# Tuning a nanobody against ribosomal protein uL24

A surface rich in lysine and arginine poses an awkward chemical problem. Its charged groups are comfortable in water, so a binder must repay the cost of burying them with hydrogen bonds, ion pairs or close nonpolar contact. The target here was such a protein, large ribosomal subunit protein uL24 from the PVC group of bacteria.

Target: MQRARIRKDDVVCVISGTDKGKTGKVLQVMPTRGRAIVEGIRLLTKAQRKTQDNPQGGFAKKEASLSMSKLLLYCPEDKKGVRIRCVKEGQKQIRKCRRCGHAFDN

Starting nanobody: QVQLQESGGGLVQAGGSLRLSCAASGTLGSLSLMGWYRQAPGKERELVASILNRRNIVYADSVKGRFTISRDNAKNTVYLQMNSLKPEDTAVYYCAVENLVGRRVSGGPDYWGQGTQVTVSS

Every structure and binding outcome below was computed from a predicted interface, not measured. Numbering runs sequentially along each chain, without an antibody scheme, and all swaps were in the binder.

## Trial 1: p.Asn53Leu and p.Leu100Ile

With p.Asn53Leu in CDR2 and p.Leu100Ile in CDR3, the binder was expected to bind about as tightly as the start. Neither version could be placed reliably on the target, so the start remained the running best.

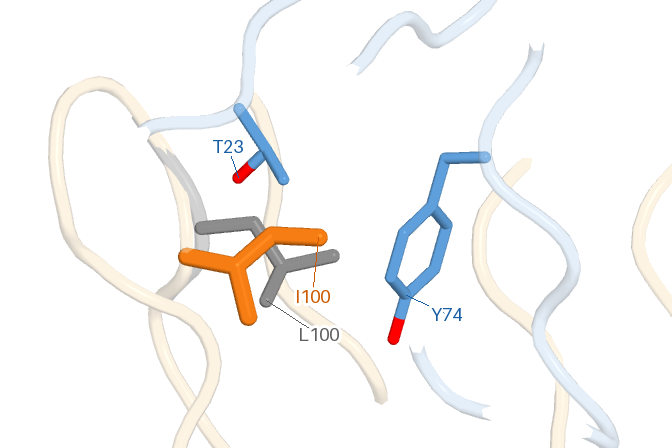
The p.Leu100Ile swap beside target Thr23 and Tyr74, with the old side chain gray, the new one orange and target residues blue. In every panel, a dashed line is a polar contact in that particular model; the text goes by what most predictions agree on, which may be fewer bonds.

## Trial 2: p.Ser30Tyr and p.Gly107Tyr

The mutant with p.Ser30Tyr in CDR1 and p.Gly107Tyr in CDR3 was predicted to bind less avidly than the running best. Its placement was still uncertain, so no contacts explained the decline, and both tyrosines were dropped.

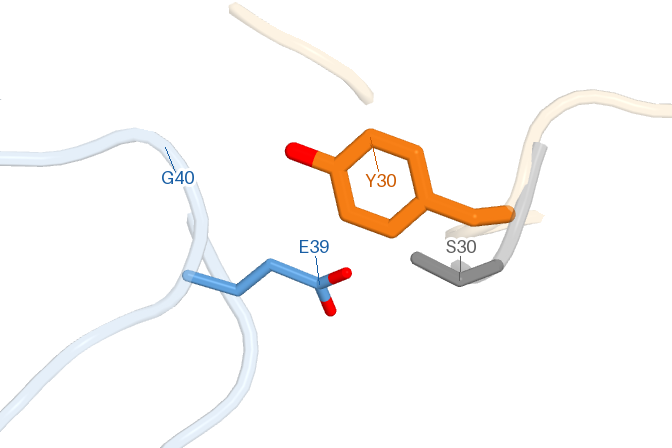
The p.Ser30Tyr swap with target Glu39 and Gly40.

## Trial 3: p.Asn53Met and p.Val101Leu

Once the binder acquired p.Asn53Met and p.Val101Leu, the modelled complex was far more stable. A defined binding mode emerged, with Met53 against target Lys25 and CDR3's Leu101 against target Glu39. Both target side chains have carbon stems that a nonpolar partner can cover, and leucine's extra reach may have helped. This became the running best.

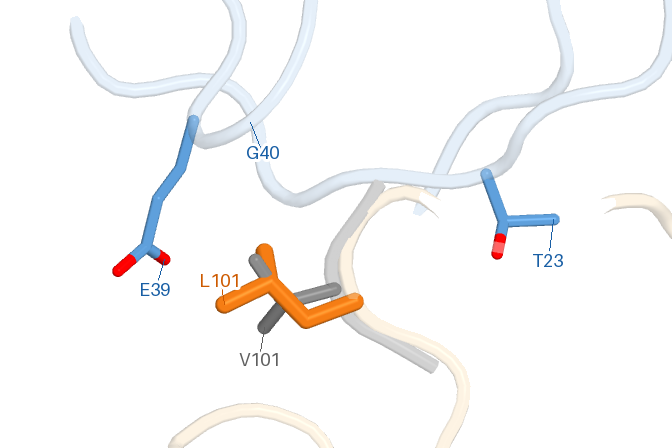
The p.Val101Leu swap with target Thr23, Glu39 and Gly40.

## Trial 4: p.Arg104Gly and p.Asp110Glu

Given p.Arg104Gly and p.Asp110Glu in CDR3, the binder was predicted to bind much less readily. Arg104 had hydrogen-bonded to the backbone of target Lys20 and rested on Gly21 and Lys22, while Asp110 had no lasting contact. The defined placement vanished, perhaps because glycine loosened the loop. The pair was discarded.

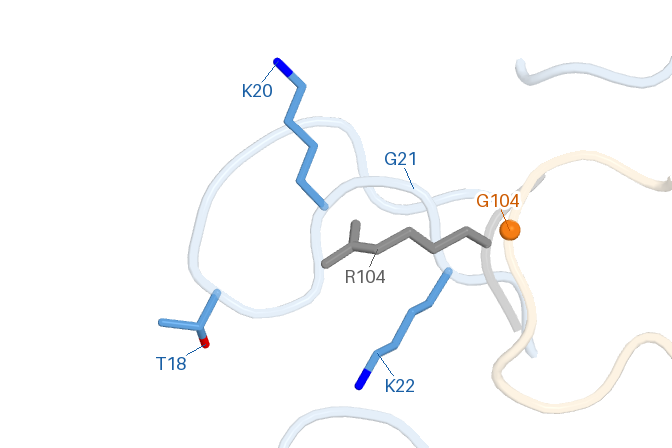
The p.Arg104Gly swap with target Thr18, Lys20, Gly21 and Lys22.

## Trial 5: p.Leu52Val and p.Val58Ser

The binder bearing p.Leu52Val and p.Val58Ser in CDR2 stuck worse than the running best in the prediction. Leu52 had lain against target Val11 and Tyr74, whereas the shorter valine only grazed Val11. Ser58 still met target Pro76 and Glu77, and binder Leu31 gained contact with target Lys25. Reduced nonpolar burial plausibly caused the loss, and neither swap was kept.

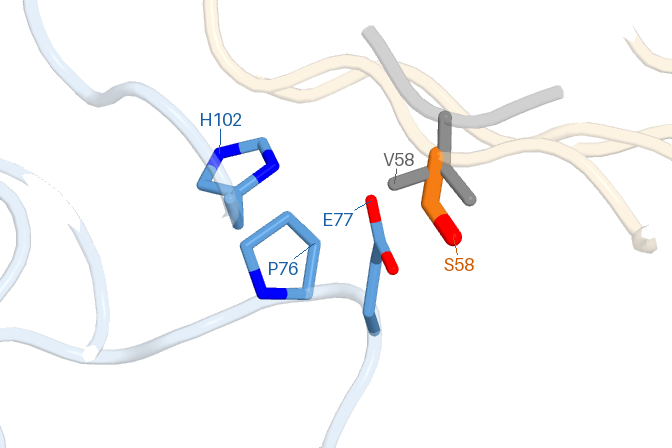
The p.Val58Ser swap with target Pro76, Glu77 and His102.

## Trial 6: p.Arg55Asn and p.Val58Gly

With p.Arg55Asn and p.Val58Gly in CDR2, the binder was expected to bind far less tightly. Arg55 had only brushed target Asp9, Asp10 and Asn106, but glycine removed the side chain covering Pro76 and Glu77, the likelier problem. No reliable binding mode remained, and both swaps were dropped.

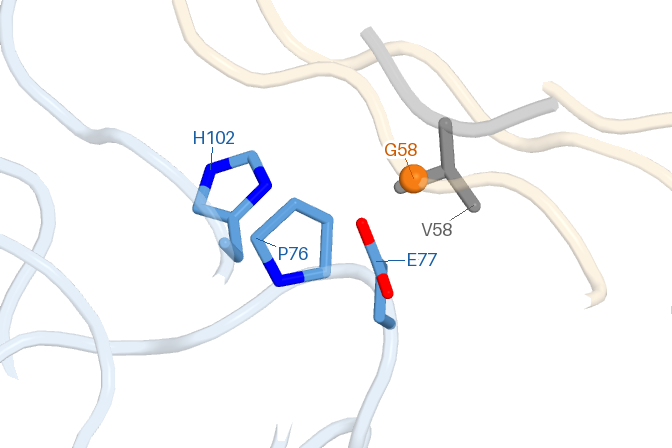
The p.Val58Gly swap with target Pro76, Glu77 and His102.

## Trial 7: p.Asn56Phe and p.Gly102Glu

The p.Asn56Phe and p.Gly102Glu mutant was predicted to bind far less avidly. CDR2's Asn56 had skimmed target Pro76, His102, Ala103 and Phe104, while CDR3's Gly102 had paired backbone to backbone with target Thr23. Either larger side chain could have crowded its site. The mutant lost its clear placement and was set aside.

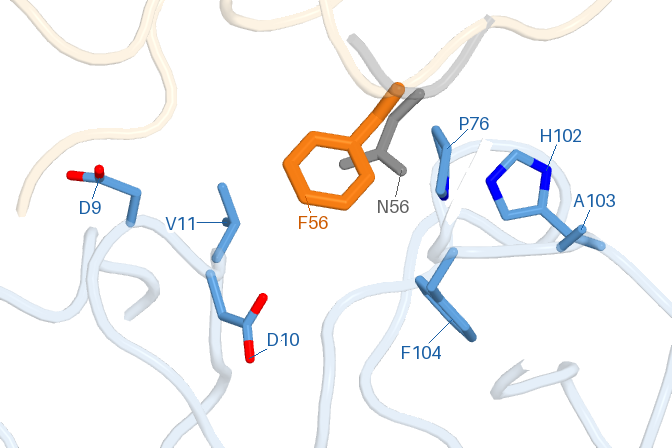
The p.Asn56Phe swap with target residues including Pro76, His102, Ala103 and Phe104.

## Trial 8: p.Val58Leu and p.Arg103Lys

After p.Val58Leu and p.Arg103Lys, the computed complex was less stable. In CDR3, Lys103 preserved arginine's main-chain hydrogen bonds to target Thr23. Leu58 kept target Glu77 but lost Pro76, suggesting a poorer fit than valine. New contacts from binder Leu31 to target Lys25 and binder Ile57 to target Asn106 did not compensate, so the running best stood.

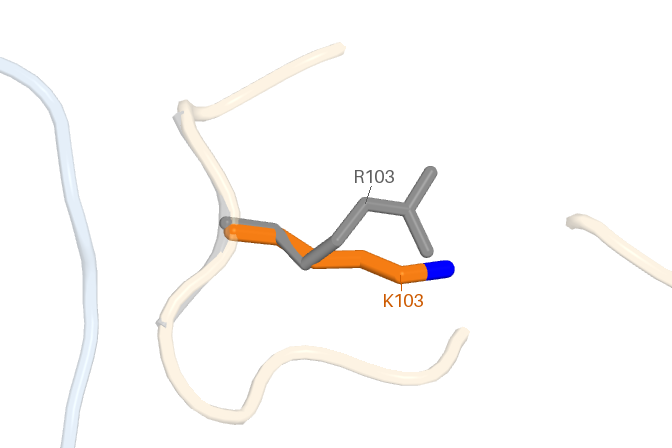
The p.Arg103Lys swap, with no target residue close enough to be drawn.

## Trial 9: p.Leu52Phe and p.Leu101Val

Carrying p.Leu52Phe and p.Leu101Val, the binder was predicted to bind much less readily, and its placement became uncertain. Phenylalanine may have been too bulky for leucine's spot on target Val11 and Tyr74, or valine too short to reach Glu39. Both leucines stayed.

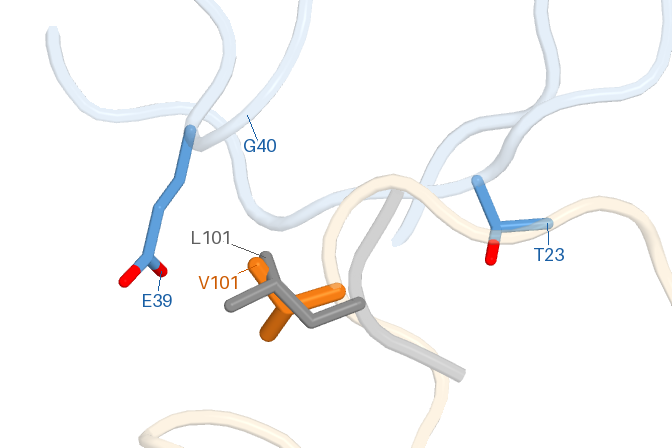
The p.Leu101Val swap with target Thr23, Glu39 and Gly40.

## Trial 10: p.Leu100Met and p.Arg104Ile

The binder bearing p.Leu100Met and p.Arg104Ile was modelled as sticking worse than the running best. Met100 retained leucine's backbone hydrogen bond to target Thr23 and its contact with Tyr74, and also leaned on Thr23. Ile104 kept only target Gly21, losing Lys22 and the bond to Lys20. Nothing evidently made up for those losses, and the pair was dropped.

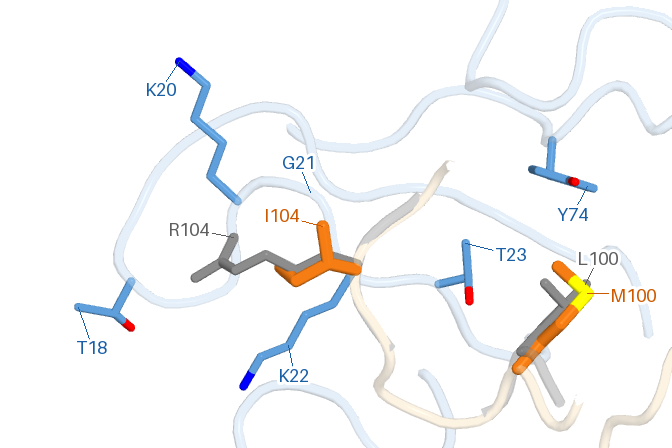
The p.Arg104Ile and p.Leu100Met swaps with target Thr18, Lys20, Gly21, Lys22, Thr23 and Tyr74.

## Trial 11: p.Ser30Tyr and p.Arg55Asn

With p.Ser30Tyr and p.Arg55Asn, the binder was expected to bind less tightly. Tyr30 kept serine's hydrogen bond to target Glu39 and added contact with Lys25 and Glu39. Asn55 only grazed target Asn106, so a weak attraction between arginine and target Asp9 and Asp10 may have been lost. Neither swap was retained.

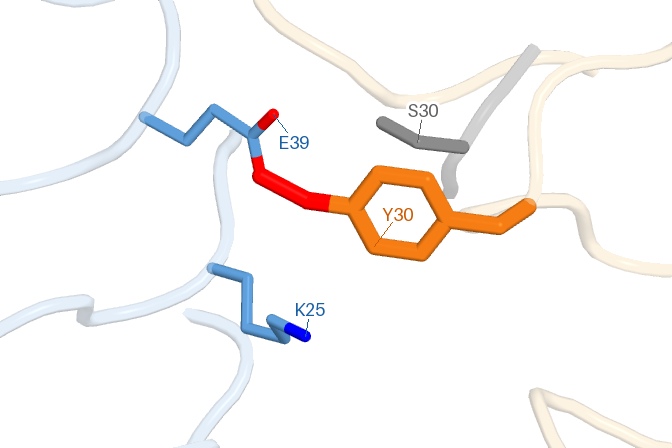
The p.Ser30Tyr swap with target Lys25 and Glu39.

## Trial 12: p.Ser32Thr and p.Ile57Gln

The p.Ser32Thr and p.Ile57Gln mutant was predicted to bind more avidly than the running best, and replaced it. CDR1 position 32 made no lasting contact either way. In CDR2, Ile57 had brushed target His102, whereas glutamine's amide hydrogen-bonded to target Asn106, a plausible source of the gain.

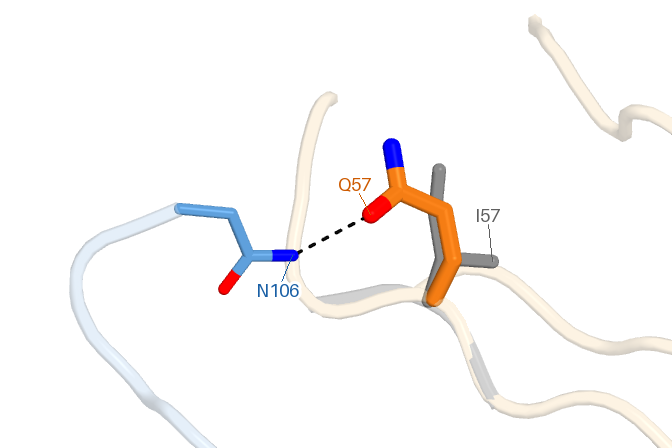
The p.Ile57Gln swap with target Asn106.

## Trial 13: p.Gln57Pro and p.Arg104Gly

Once the binder acquired p.Gln57Pro and p.Arg104Gly, the modelled complex was far less stable. Pro57 gave up the bond to target Asn106 and merely skimmed His102. Gly104 relieved arginine's like-charge approach to target Lys22, but lost backbone partners Thr18 and Lys20 and only grazed Gly21. Added flexibility may have compounded this, and both swaps were discarded.

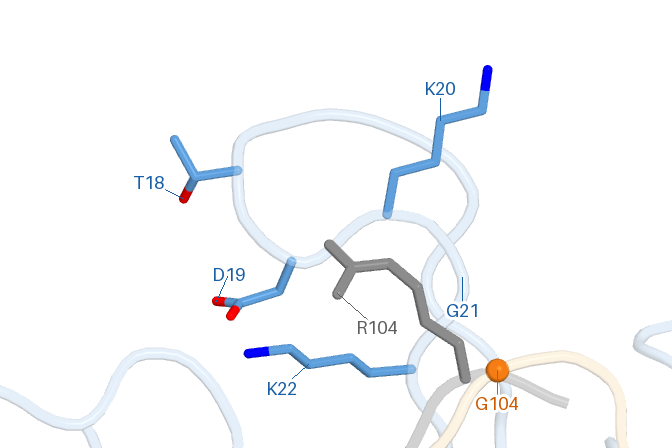
The p.Arg104Gly swap with target Thr18, Asp19, Lys20, Gly21 and Lys22.

## Trial 14: p.Met53Asn and p.Val105Pro

Given p.Met53Asn and p.Val105Pro, the binder was predicted to bind more readily and became the running best. Position 53 touched the target only lightly before and after. In CDR3, Pro105 lost valine's backbone pairing with target Gly21, but lay against Thr23 as well as Tyr74 and may have stiffened the loop. Binder Arg55 gained a backbone pairing with target Asn106, while binder Asn56 hydrogen-bonded to target His102 and settled on Phe104.

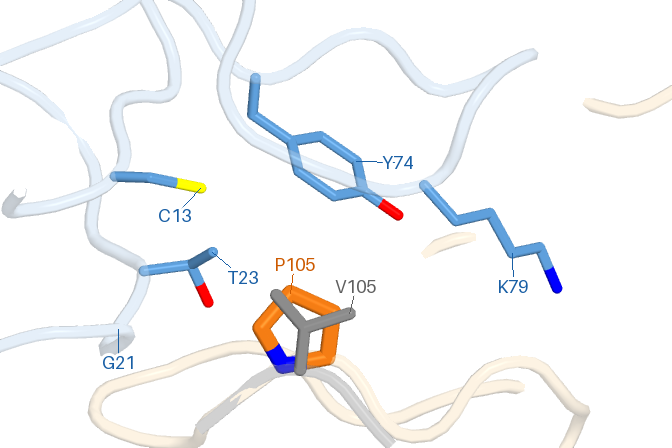
The p.Val105Pro swap with target Cys13, Gly21, Thr23, Tyr74 and Lys79.

## Trial 15: p.Arg54Gly and p.Gly108Ala

The binder bearing p.Arg54Gly in CDR2 and p.Gly108Ala in CDR3 was expected to stick about as well as the running best, which stayed. Their faint contacts with target Asn106 and Lys79, respectively, disappeared. Binder Tyr37 and Gly107 gained hydrogen bonds to Lys79, apparently offsetting the loss of the recent Arg55 and Asn56 contacts.

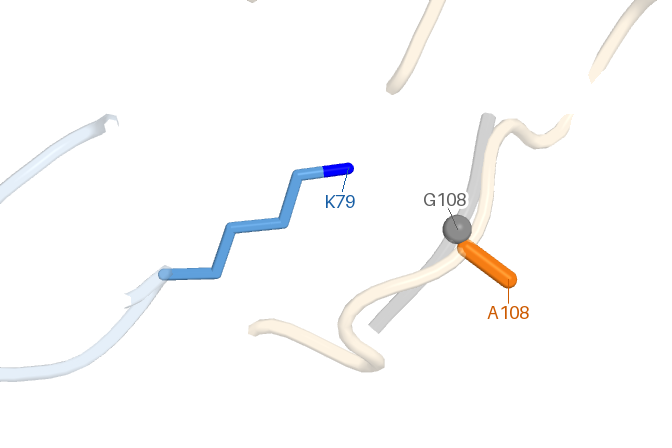
The p.Gly108Ala swap with target Lys79.

## Trial 16: p.Asn99Glu and p.Arg104Pro

With p.Asn99Glu and p.Arg104Pro in CDR3, the binder was expected to bind more tightly, and both were kept. Position 99 made no lasting contact either way. Pro104 gave up arginine's contacts and only brushed target Gly21 and Thr23. Binder Pro105 gained target Lys80, while Leu100 lost its backbone bond to Thr23. The contacts alone did not explain the gain; a stiffer loop, less repulsion from target Lys22 and a more negative charge may each have helped.

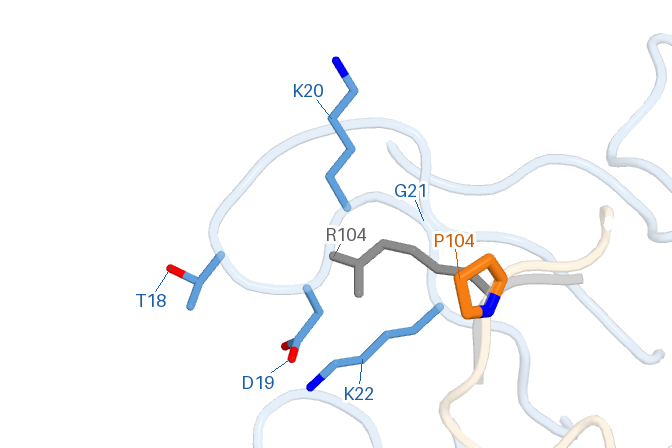
The p.Arg104Pro swap with target Thr18, Asp19, Lys20, Gly21 and Lys22.

## The overall best design

Trial 16 gave the best design, with a confidently modelled interface and far better predicted binding than the start. It carried p.Ser32Thr, p.Ile57Gln, p.Asn99Glu, p.Val101Leu, p.Arg104Pro and p.Val105Pro.

Final nanobody: QVQLQESGGGLVQAGGSLRLSCAASGTLGSLTLMGWYRQAPGKERELVASILNRRNQVYADSVKGRFTISRDNAKNTVYLQMNSLKPEDTAVYYCAVEELLGRPPSGGPDYWGQGTQVTVSS

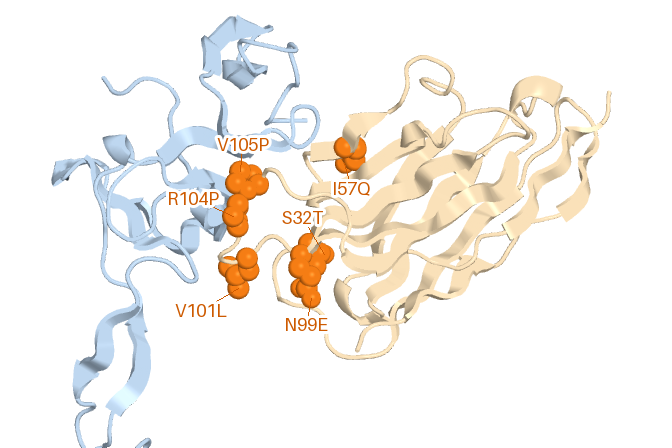
The final complex, with the target pale blue, the binder pale orange and side chains that differ from the start as orange spheres.

## What this target wants from a binder

The predictions favored main-chain hydrogen bonds from binder Gly102 and Arg103 to target Thr23, surrounded by medium-sized nonpolar side chains. Binder Leu31 covered target Val11 and Gly24, Leu52 covered Val11 and Tyr74, and Val58 met Pro76 and Glu77. Binder Leu100 lay on Thr23 and Tyr74, Leu101 on Glu39, and Pro105 on Cys13, Tyr74 and Lys80.

Polar partners completed the modelled interface: binder Ser30 for target Glu39, Asn56 for His102 and Phe104, and framework Tyr37 plus a Glu98 salt bridge for Lys79. Glutamine at binder position 57 also accompanied a gain, although its bond to target Asn106 was not among the final contacts.

Swaps came in pairs, so individual effects remained inferences. The predictions favored proline at binder position 104, once Pro105 was present, and argued against glycine at 58 or 104, resizing Leu52 or Val58, shortening Leu101, and adding bulk at 30, 56 or 102.